Client: How does a small helical binder grip a surface where amides, serines and charged side chains, all comfortable in water, are mixed with hydrophobic ones? That is the problem posed by this site on a macro domain-containing protein from Naegleria.

The target is: MRSSMMNAVGKESVLLLEHIFKSDHGKQLVLQVRKGDLTMEKVDAIVNAANGRLQHMSGLAGAIVKNGGQSIQIESNKIIKQLGRELENGEVVETTNGDLPCKIIFHAVGPIWSSFKSKSSPVGTEQEDFELSMCVEASLTKAIEKGFSSLSIPAISSGIFGYPKDRCAKVLFNTVEQFFKENKDKIPMDRLEVRFTNFDDETCNIFSNEFKSRY

The starting minibinder is: SDEEIEDYEDQLEFIEEEQEFLRALRNALKGNPEAEEQRELIEVSIADYQEGREEVEALLAALR

Co-folded model of the target and the binder:
């Protein structure tokens, strides 16, 4: 029911809210909040909420391989072997899209919020915020470098990794805003569409509320 | 191939480690009413990994 429910719909996400950042030189970043199945997005790139070993077996990562095929996992395994280590929090790598309608998948390794690794530090800190912002910034940078005009990003780390959904939203919005300020003149084809796409109503409502508080 | 077998063996090791981590995380969140959704997602994920383990074991058996 879990991953297969997302496949059964087969439908592009529904636009909930949209804001347009404009530069003095006619470049636009179009920021959207959407509800839907990220694996069905017709965009240049989607961002996977990945683990550091790029083993895509559960949640969004599992759905990506289920819907896109084993070539995604095979390529992920090659990346880890070539690297000779796990990816660190904040790192982003790319693979084939397999059979998915996007062109490329960016695998972003987000932080674990409730630091189970340290029992003396039971909650996240500014370090986790920074690592999450690195995931988003690196994904946006990769999209520009590849000449892409659209990218879809989920609420990275907000599921099993325990990142509070409202804090996750704030980091993602802040990162996109700062990215535009610093990179607006590098946007290819005059327009970059950035989607915050989430499946469940709770996450979508939280992102919509954050959007409305800003624009 | 020997590369495929190694990849599947590595996947089984990861699955075992990840299920152990998920069970420990679930136990650490026990009794926390604000973590109910997170615990539910963890339960789903443990089941997903169990399914994955069974699939990889079958693939590995077919190669041997």
């Amino acid at each position: 029911m879990r991953s297969s429910m997302m496949n059964a719909v087969g439908k592009e996400s529904v636009l909930l809210l949209e804001h347009i950042f404009k530069s003095d030189h006619g470049k636009q970043l179009v920021l959207q909040v959407r509800k839907g199945d990220l694996t069905m997005e017709k965009v240049d790139a989607i961002v996977n909420a990945a683990n550091g070993r790029l083993q895509h077996m559960s949640g969004l990562a599992g759905a990506i391989v289920k819907n896109g095929g084993q070539s995604i996992q095979i390529e992920s395994n090659k990346i880890i072997k070539q690297l000779g280590r796990e990816l660190e929090n904040g790192e982003v790598v790319e693979t084939t899209n397999g059979d998915l309608p996007c062109k490329i998948i960016f695998h972003a390794v987000g932080p674990i919020w409730s630091s189970f690794k340290s029992k003396s530090s039971p909650v996240g800190t500014e370090q986790e915020d920074f690592e999450l912002s690195m995931c988003v910034e690196a994904s946006l940078t990769k999209a520009i470098e590849k000449g892409f005009s659209s990218l879809s990003i989920p609420a990275i780390s907000s599921g099993i990794f325990g990142y509070p959904k409202d804090r996750c939203a704030k980091v993602l919005f802040n990162t996109v805003e700062q990215f535009f300020k610093e990179n607006k003149d590098k946007i290819p084809m005059d327009r970059l569409e950035v989607r915050f796409t989430n499946f469940d109503d709770e996450t979508c409502n939280i992102f919509s509320n954050e959007f409305k508080s800003r624009y | 191939s020997d590369e495929e077998i190694e990849d599947y063996e590595d996947q089984l090791e990861f699955i075992e480690e990840e299920q152990e981590f998920l069970r420990a995380l679930r136990n650490a969140l026990k009794g926390n009413p604000e973590a109910e959704e997170q615990r539910e997602l963890i339960e789903v994920s443990i089941a997903d990994y169990q399914e994955g383990r069974e699939e990889v074991e079958a693939l590995l058996a077919a190669l041997r």

Consultant: It has to bury nonpolar surface while giving polar groups partners for the water they lose. All structures and outcomes here come from computation, not experiment.

Client: What does asparagine in place of Glu37 do, in the binder's second helix?

Consultant: Computed binding is about the same, so Glu37 stays. A salt bridge to target Lys165 goes, but so does a negative charge near target Asp200 and Glu202. The effects may cancel.

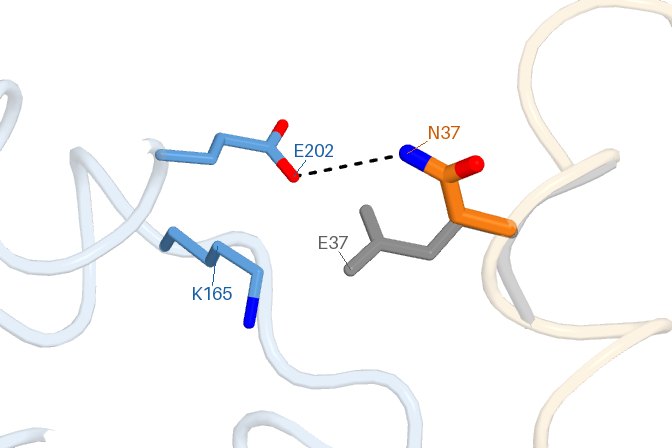
Asparagine in place of Glu37 near target Lys165 and Glu202, with the old side chain gray, the new one orange and target residues blue. Only one of the repeated predictions is pictured each time, with dashes for its possible hydrogen bonds; the text counts only contacts that most of the models share.

Client: And asparagine in place of Asp48, along that helix?

Consultant: Predicted affinity is lower. The aspartate rests against target Ser58 and hydrogen-bonds to it, while asparagine only grazes that loop. The carboxylate is probably the better acceptor here.

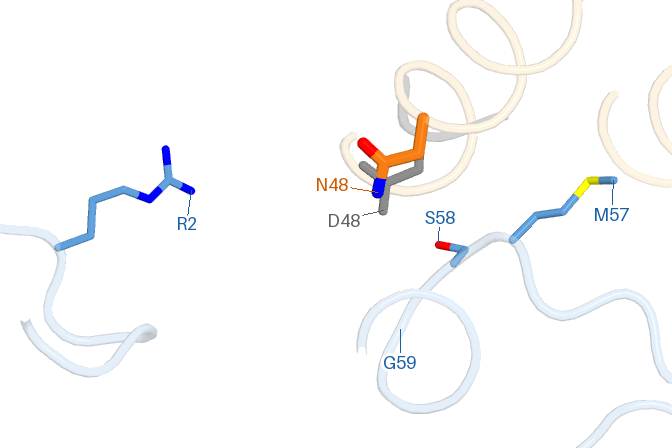
Asparagine in place of Asp48, by target Met57 and Ser58.

Client: What about isoleucine in place of Leu41 with tyrosine in place of Asp48?

Consultant: That is far inferior by the score. Leu41 lies against target Gly159 and Asp48 bonds to target Ser58, but the variant cannot be placed reliably, so contacts cannot say which replacement is responsible.

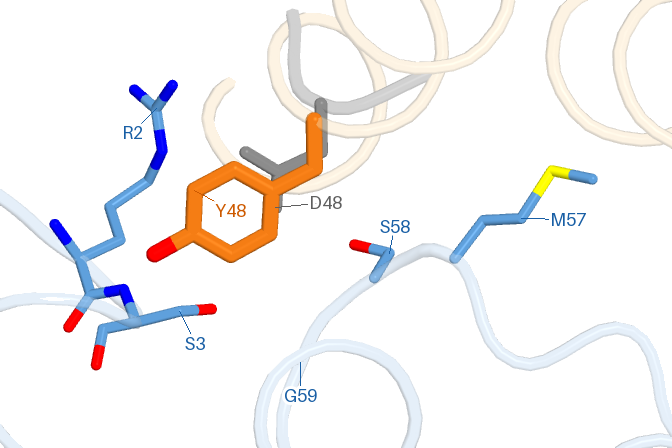
Tyrosine in place of Asp48, overlaid on the earlier pose near target Met57 and Ser58.

Client: In the first helix, glutamate in place of Gln11 and alanine in place of Glu17?

Consultant: This pair is predicted to bind more tightly and becomes the best design so far. Position 11 trades a hydrogen bond to target Gln55 and contact with Met57 for a hydrogen bond to target Asn77. Ala17 touches target Arg53 without the former salt bridge. Binder Phe14, Glu18 and Phe21 gain contact with target Ile80, Asn51 and Phe161, respectively. Neither replacement can be credited alone.

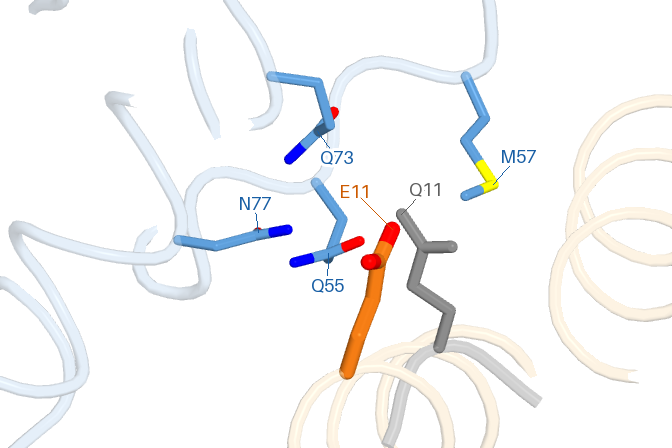
Glutamate in place of Gln11, among target Gln55, Met57 and Asn77.

Client: From there, aspartate in place of Glu37 and threonine in place of Tyr49?

Consultant: Computed binding goes down. Tyr49, in the second helix, hydrogen-bonds to target Asn51 and the Gln55 backbone and lies across Met57 and Ser58. Threonine keeps only Met57, and Asp37 has no lasting contact. Losing the tyrosine is the likelier cause, though this step does not isolate it.

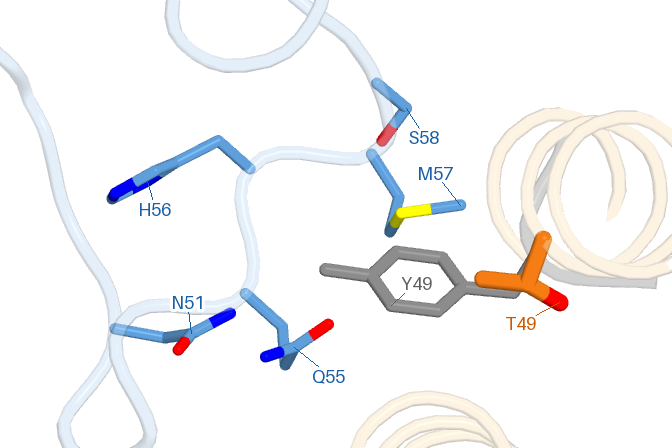
Threonine in place of Tyr49, with target Asn51, Gln55, Met57 and Ser58.

Client: What happens with tryptophan in place of Glu11?

Consultant: It is expected to enhance affinity and is carried forward. Glutamate engages only target Asn77, whereas tryptophan covers target Met57, Gln73 and Asn77 and hydrogen-bonds to Gln55. A broad ring with an NH donor seems to suit a methionine surrounded by amides.

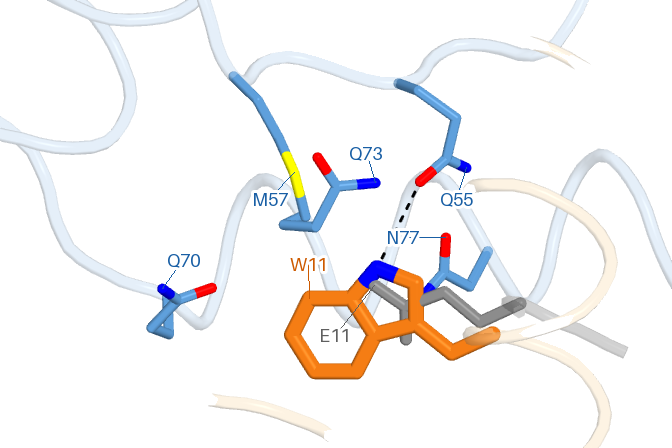
Tryptophan in place of Glu11, with target Gln55, Met57, Gln73 and Asn77.

Client: And aspartate in place of Trp11?

Consultant: Predicted affinity is much lower. Aspartate merely brushes target Arg53 and Gln55, and the binder shifts. Its Asp10 loses a salt bridge to target Lys81, and its Phe14 leaves target Asn77 and Ile80. A short, charged group apparently cannot stand in for the ring.

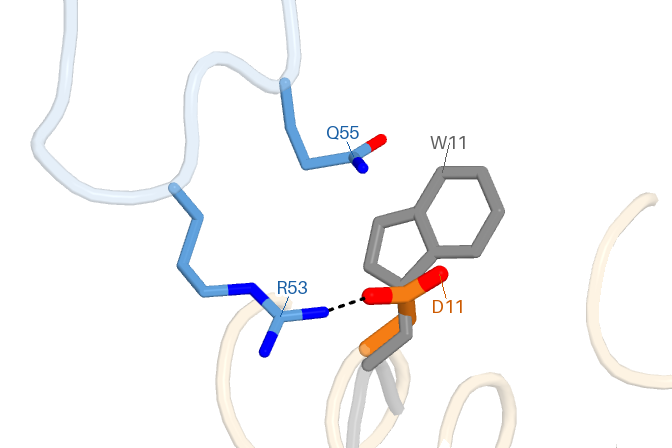
Aspartate in place of Trp11 near target Arg53 and Gln55, with the old binder overlaid on the new pose.

Client: In the second helix, glutamine in place of Ser45?

Consultant: Computed binding goes down sharply. The serine hydrogen-bonds to target Ser58, and with glutamine no dependable bound arrangement emerges. There may be too little room for a longer side chain.

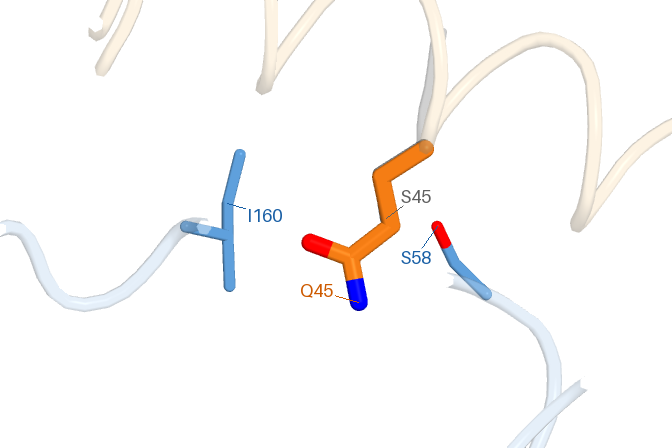
Glutamine in place of Ser45, near target Ser58 and Ile160.

Client: Lysine in place of Glu6, early in the first helix?

Consultant: It is about level by the score, and Glu6 stays. A salt bridge to target Lys81 disappears and the new lysine finds no steady partner. Nearby binder Asp7 and Asp10 also pair with Lys81, perhaps making that bridge redundant.

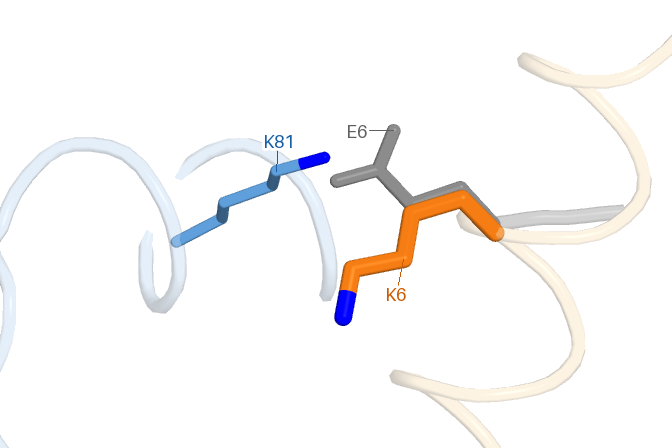
Lysine in place of Glu6, with target Lys81.

Client: What of glutamine in place of Glu34, in the binder's loop, with lysine in place of Ser45?

Consultant: The pair is expected to reduce affinity greatly. Glu34 has no stable contact beforehand, Ser45 bonds to target Ser58, and the variant's placement is uncertain. Given the glutamine result at 45, crowding there is plausible, but unproven.

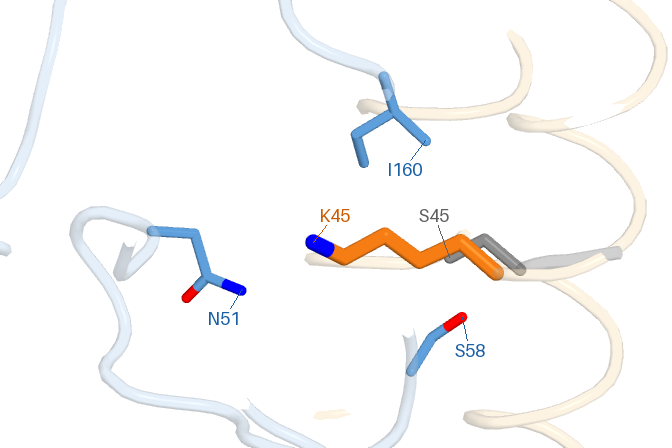
Lysine in place of Ser45, overlaid on the earlier pose near target Asn51, Ser58 and Ile160.

Client: Serine in place of Asp7 with aspartate in place of Tyr49?

Consultant: This variant is predicted to bind far more weakly. It removes both a salt-bridge partner for target Lys81 and the ring that reaches target Asn51 and Gln55. Without a trustworthy model of the complex, the new contacts are unknown, and either loss could matter.

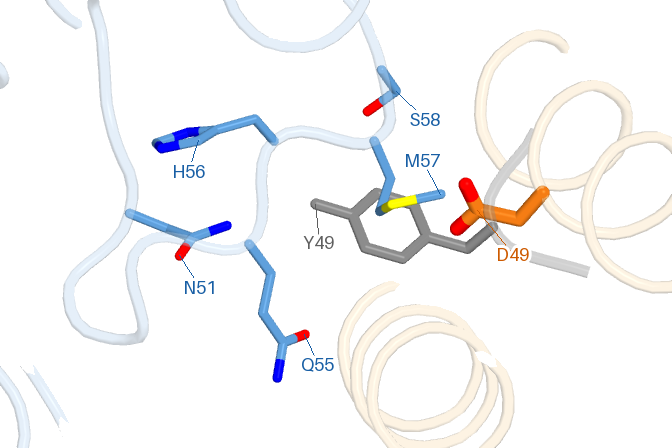
Aspartate in place of Tyr49, with target Asn51, Gln55 and Met57.

Client: In the first helix, glutamate in place of Ala17 and alanine in place of Phe21?

Consultant: Predicted affinity hardly moves, and neither is kept. Position 17 touches target Arg53 either way. Ala21 gives up contact with target Ile112, while binder Glu18 gains target Gln55. The phenyl ring may contribute little, or the changes may offset each other.

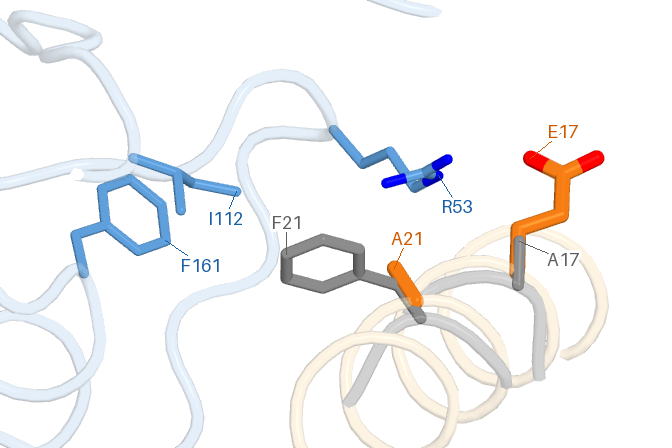
Glutamate in place of Ala17 and alanine in place of Phe21, with target Arg53, Ile112 and Phe161.

Client: Aspartate in place of Gly52, in the second helix?

Consultant: That is inferior by the score to the best design so far. Aspartate presses against target Met57, which glycine scarcely reaches, but target Ser58 loses its hydrogen bond with binder Asp48 and its packing with binder Tyr49. The added bulk or charge seems to disturb these neighbors.

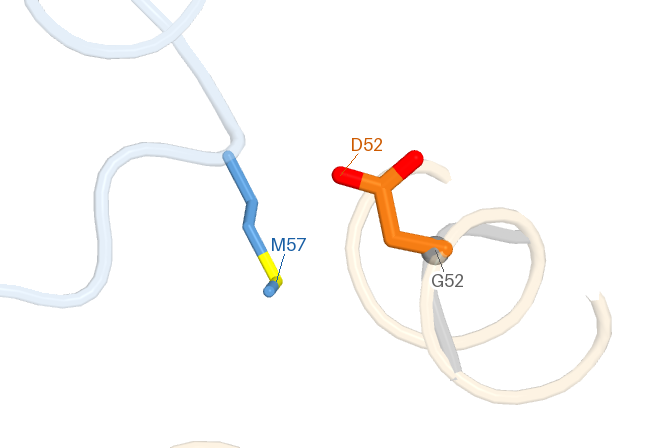
Aspartate in place of Gly52, beside target Met57.

Client: Tryptophan in place of Phe14, one turn from binder Trp11?

Consultant: Computed binding goes up, making this the best design so far. The larger ring keeps target Gln55, Asn77 and Ile80 and adds Lys81, probably burying more surface. Farther away, binder Leu29 now meets target Ser115, and binder Glu34 hydrogen-bonds to the backbone of target Lys119.

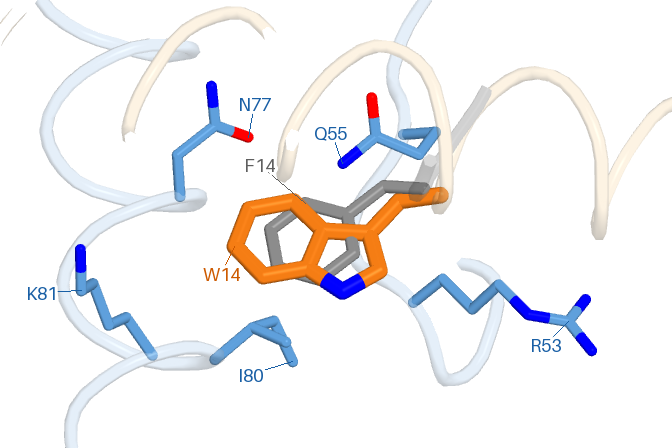
Tryptophan in place of Phe14, with target Gln55, Asn77, Ile80 and Lys81.

Client: Then alanine in place of Glu34?

Consultant: Computed binding is essentially unchanged, so Glu34 remains. Alanine drops the hydrogen bonds to target Ser118, Ser120 and the Lys119 backbone, and binder Gln38 also loses its bond to that lysine. The contacts do not explain this result, though exposed hydrogen bonds often gain little over bonds to water.

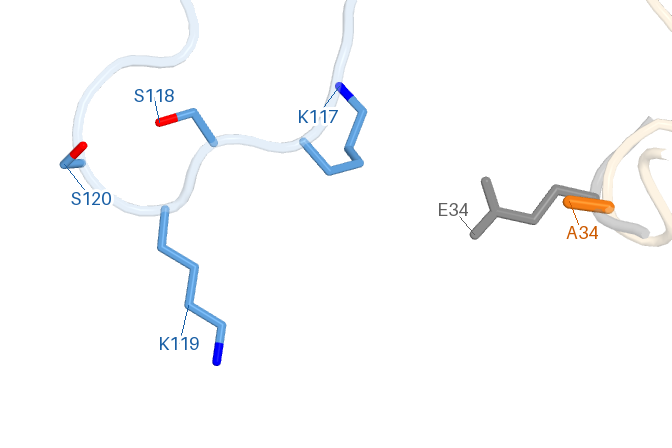
Alanine in place of Glu34, near target Ser118, Lys119 and Ser120.

Client: And tyrosine in place of Trp11?

Consultant: Predicted affinity is far lower. Tyrosine still lies against target Met57, Gln73 and Asn77, but touches Gln55 without a hydrogen bond. Binder Leu29 and Glu34 also lose target Ser115 and Lys119. Aromatic packing alone seems insufficient, and the indole's shape and donor position may both count.

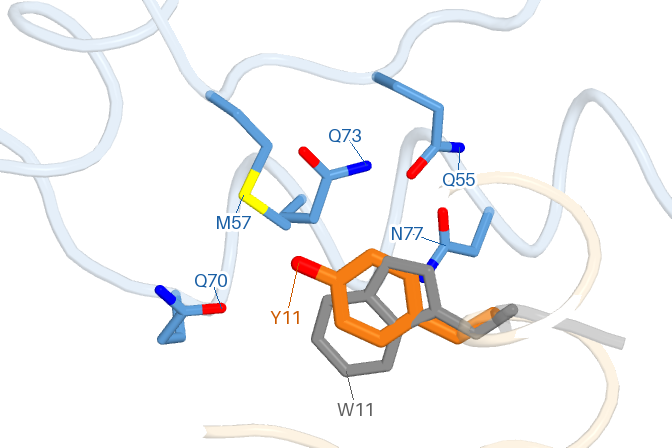
Tyrosine in place of Trp11, with target Gln55, Met57, Gln73 and Asn77.

Client: Which design is best overall?

Consultant: The one with tryptophan in place of both Gln11 and Phe14, and alanine in place of Glu17. It is far superior to the start by the score, and its interface is predicted with confidence.

Its sequence is: SDEEIEDYEDWLEWIEAEQEFLRALRNALKGNPEAEEQRELIEVSIADYQEGREEVEALLAALR

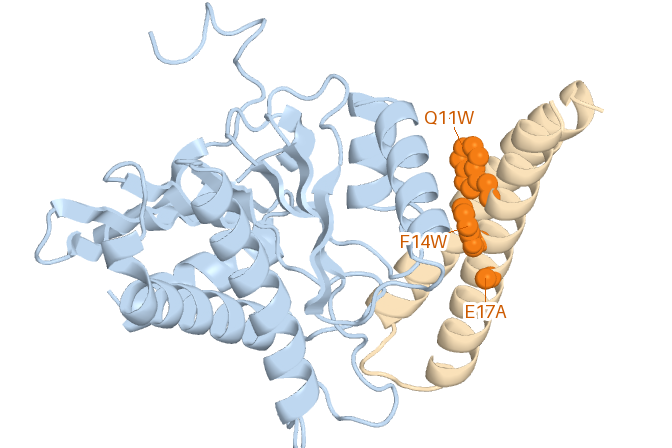
The final complex, with the target pale blue, the binder pale orange and the side chains that differ from the start as orange spheres.

Client: So what does this target want from a binder?

Consultant: On the first helix, the predictions favor tryptophan at 11, combining packing on target Met57 with a hydrogen bond to target Gln55, and tryptophan at 14, over target Ile80 and Lys81. Nearby acidic side chains pair with that lysine. On the second helix, they favor a small serine at 45 and aspartate at 48, both bonding to target Ser58, and probably tyrosine at 49, although it is replaced only in paired steps.

The binder's charges at 6, 34 and 37 each appear dispensable. The predictions argue against aspartate or tyrosine at 11, long side chains at 45, asparagine at 48, aspartate at 52 and, less certainly, small polar residues at 49.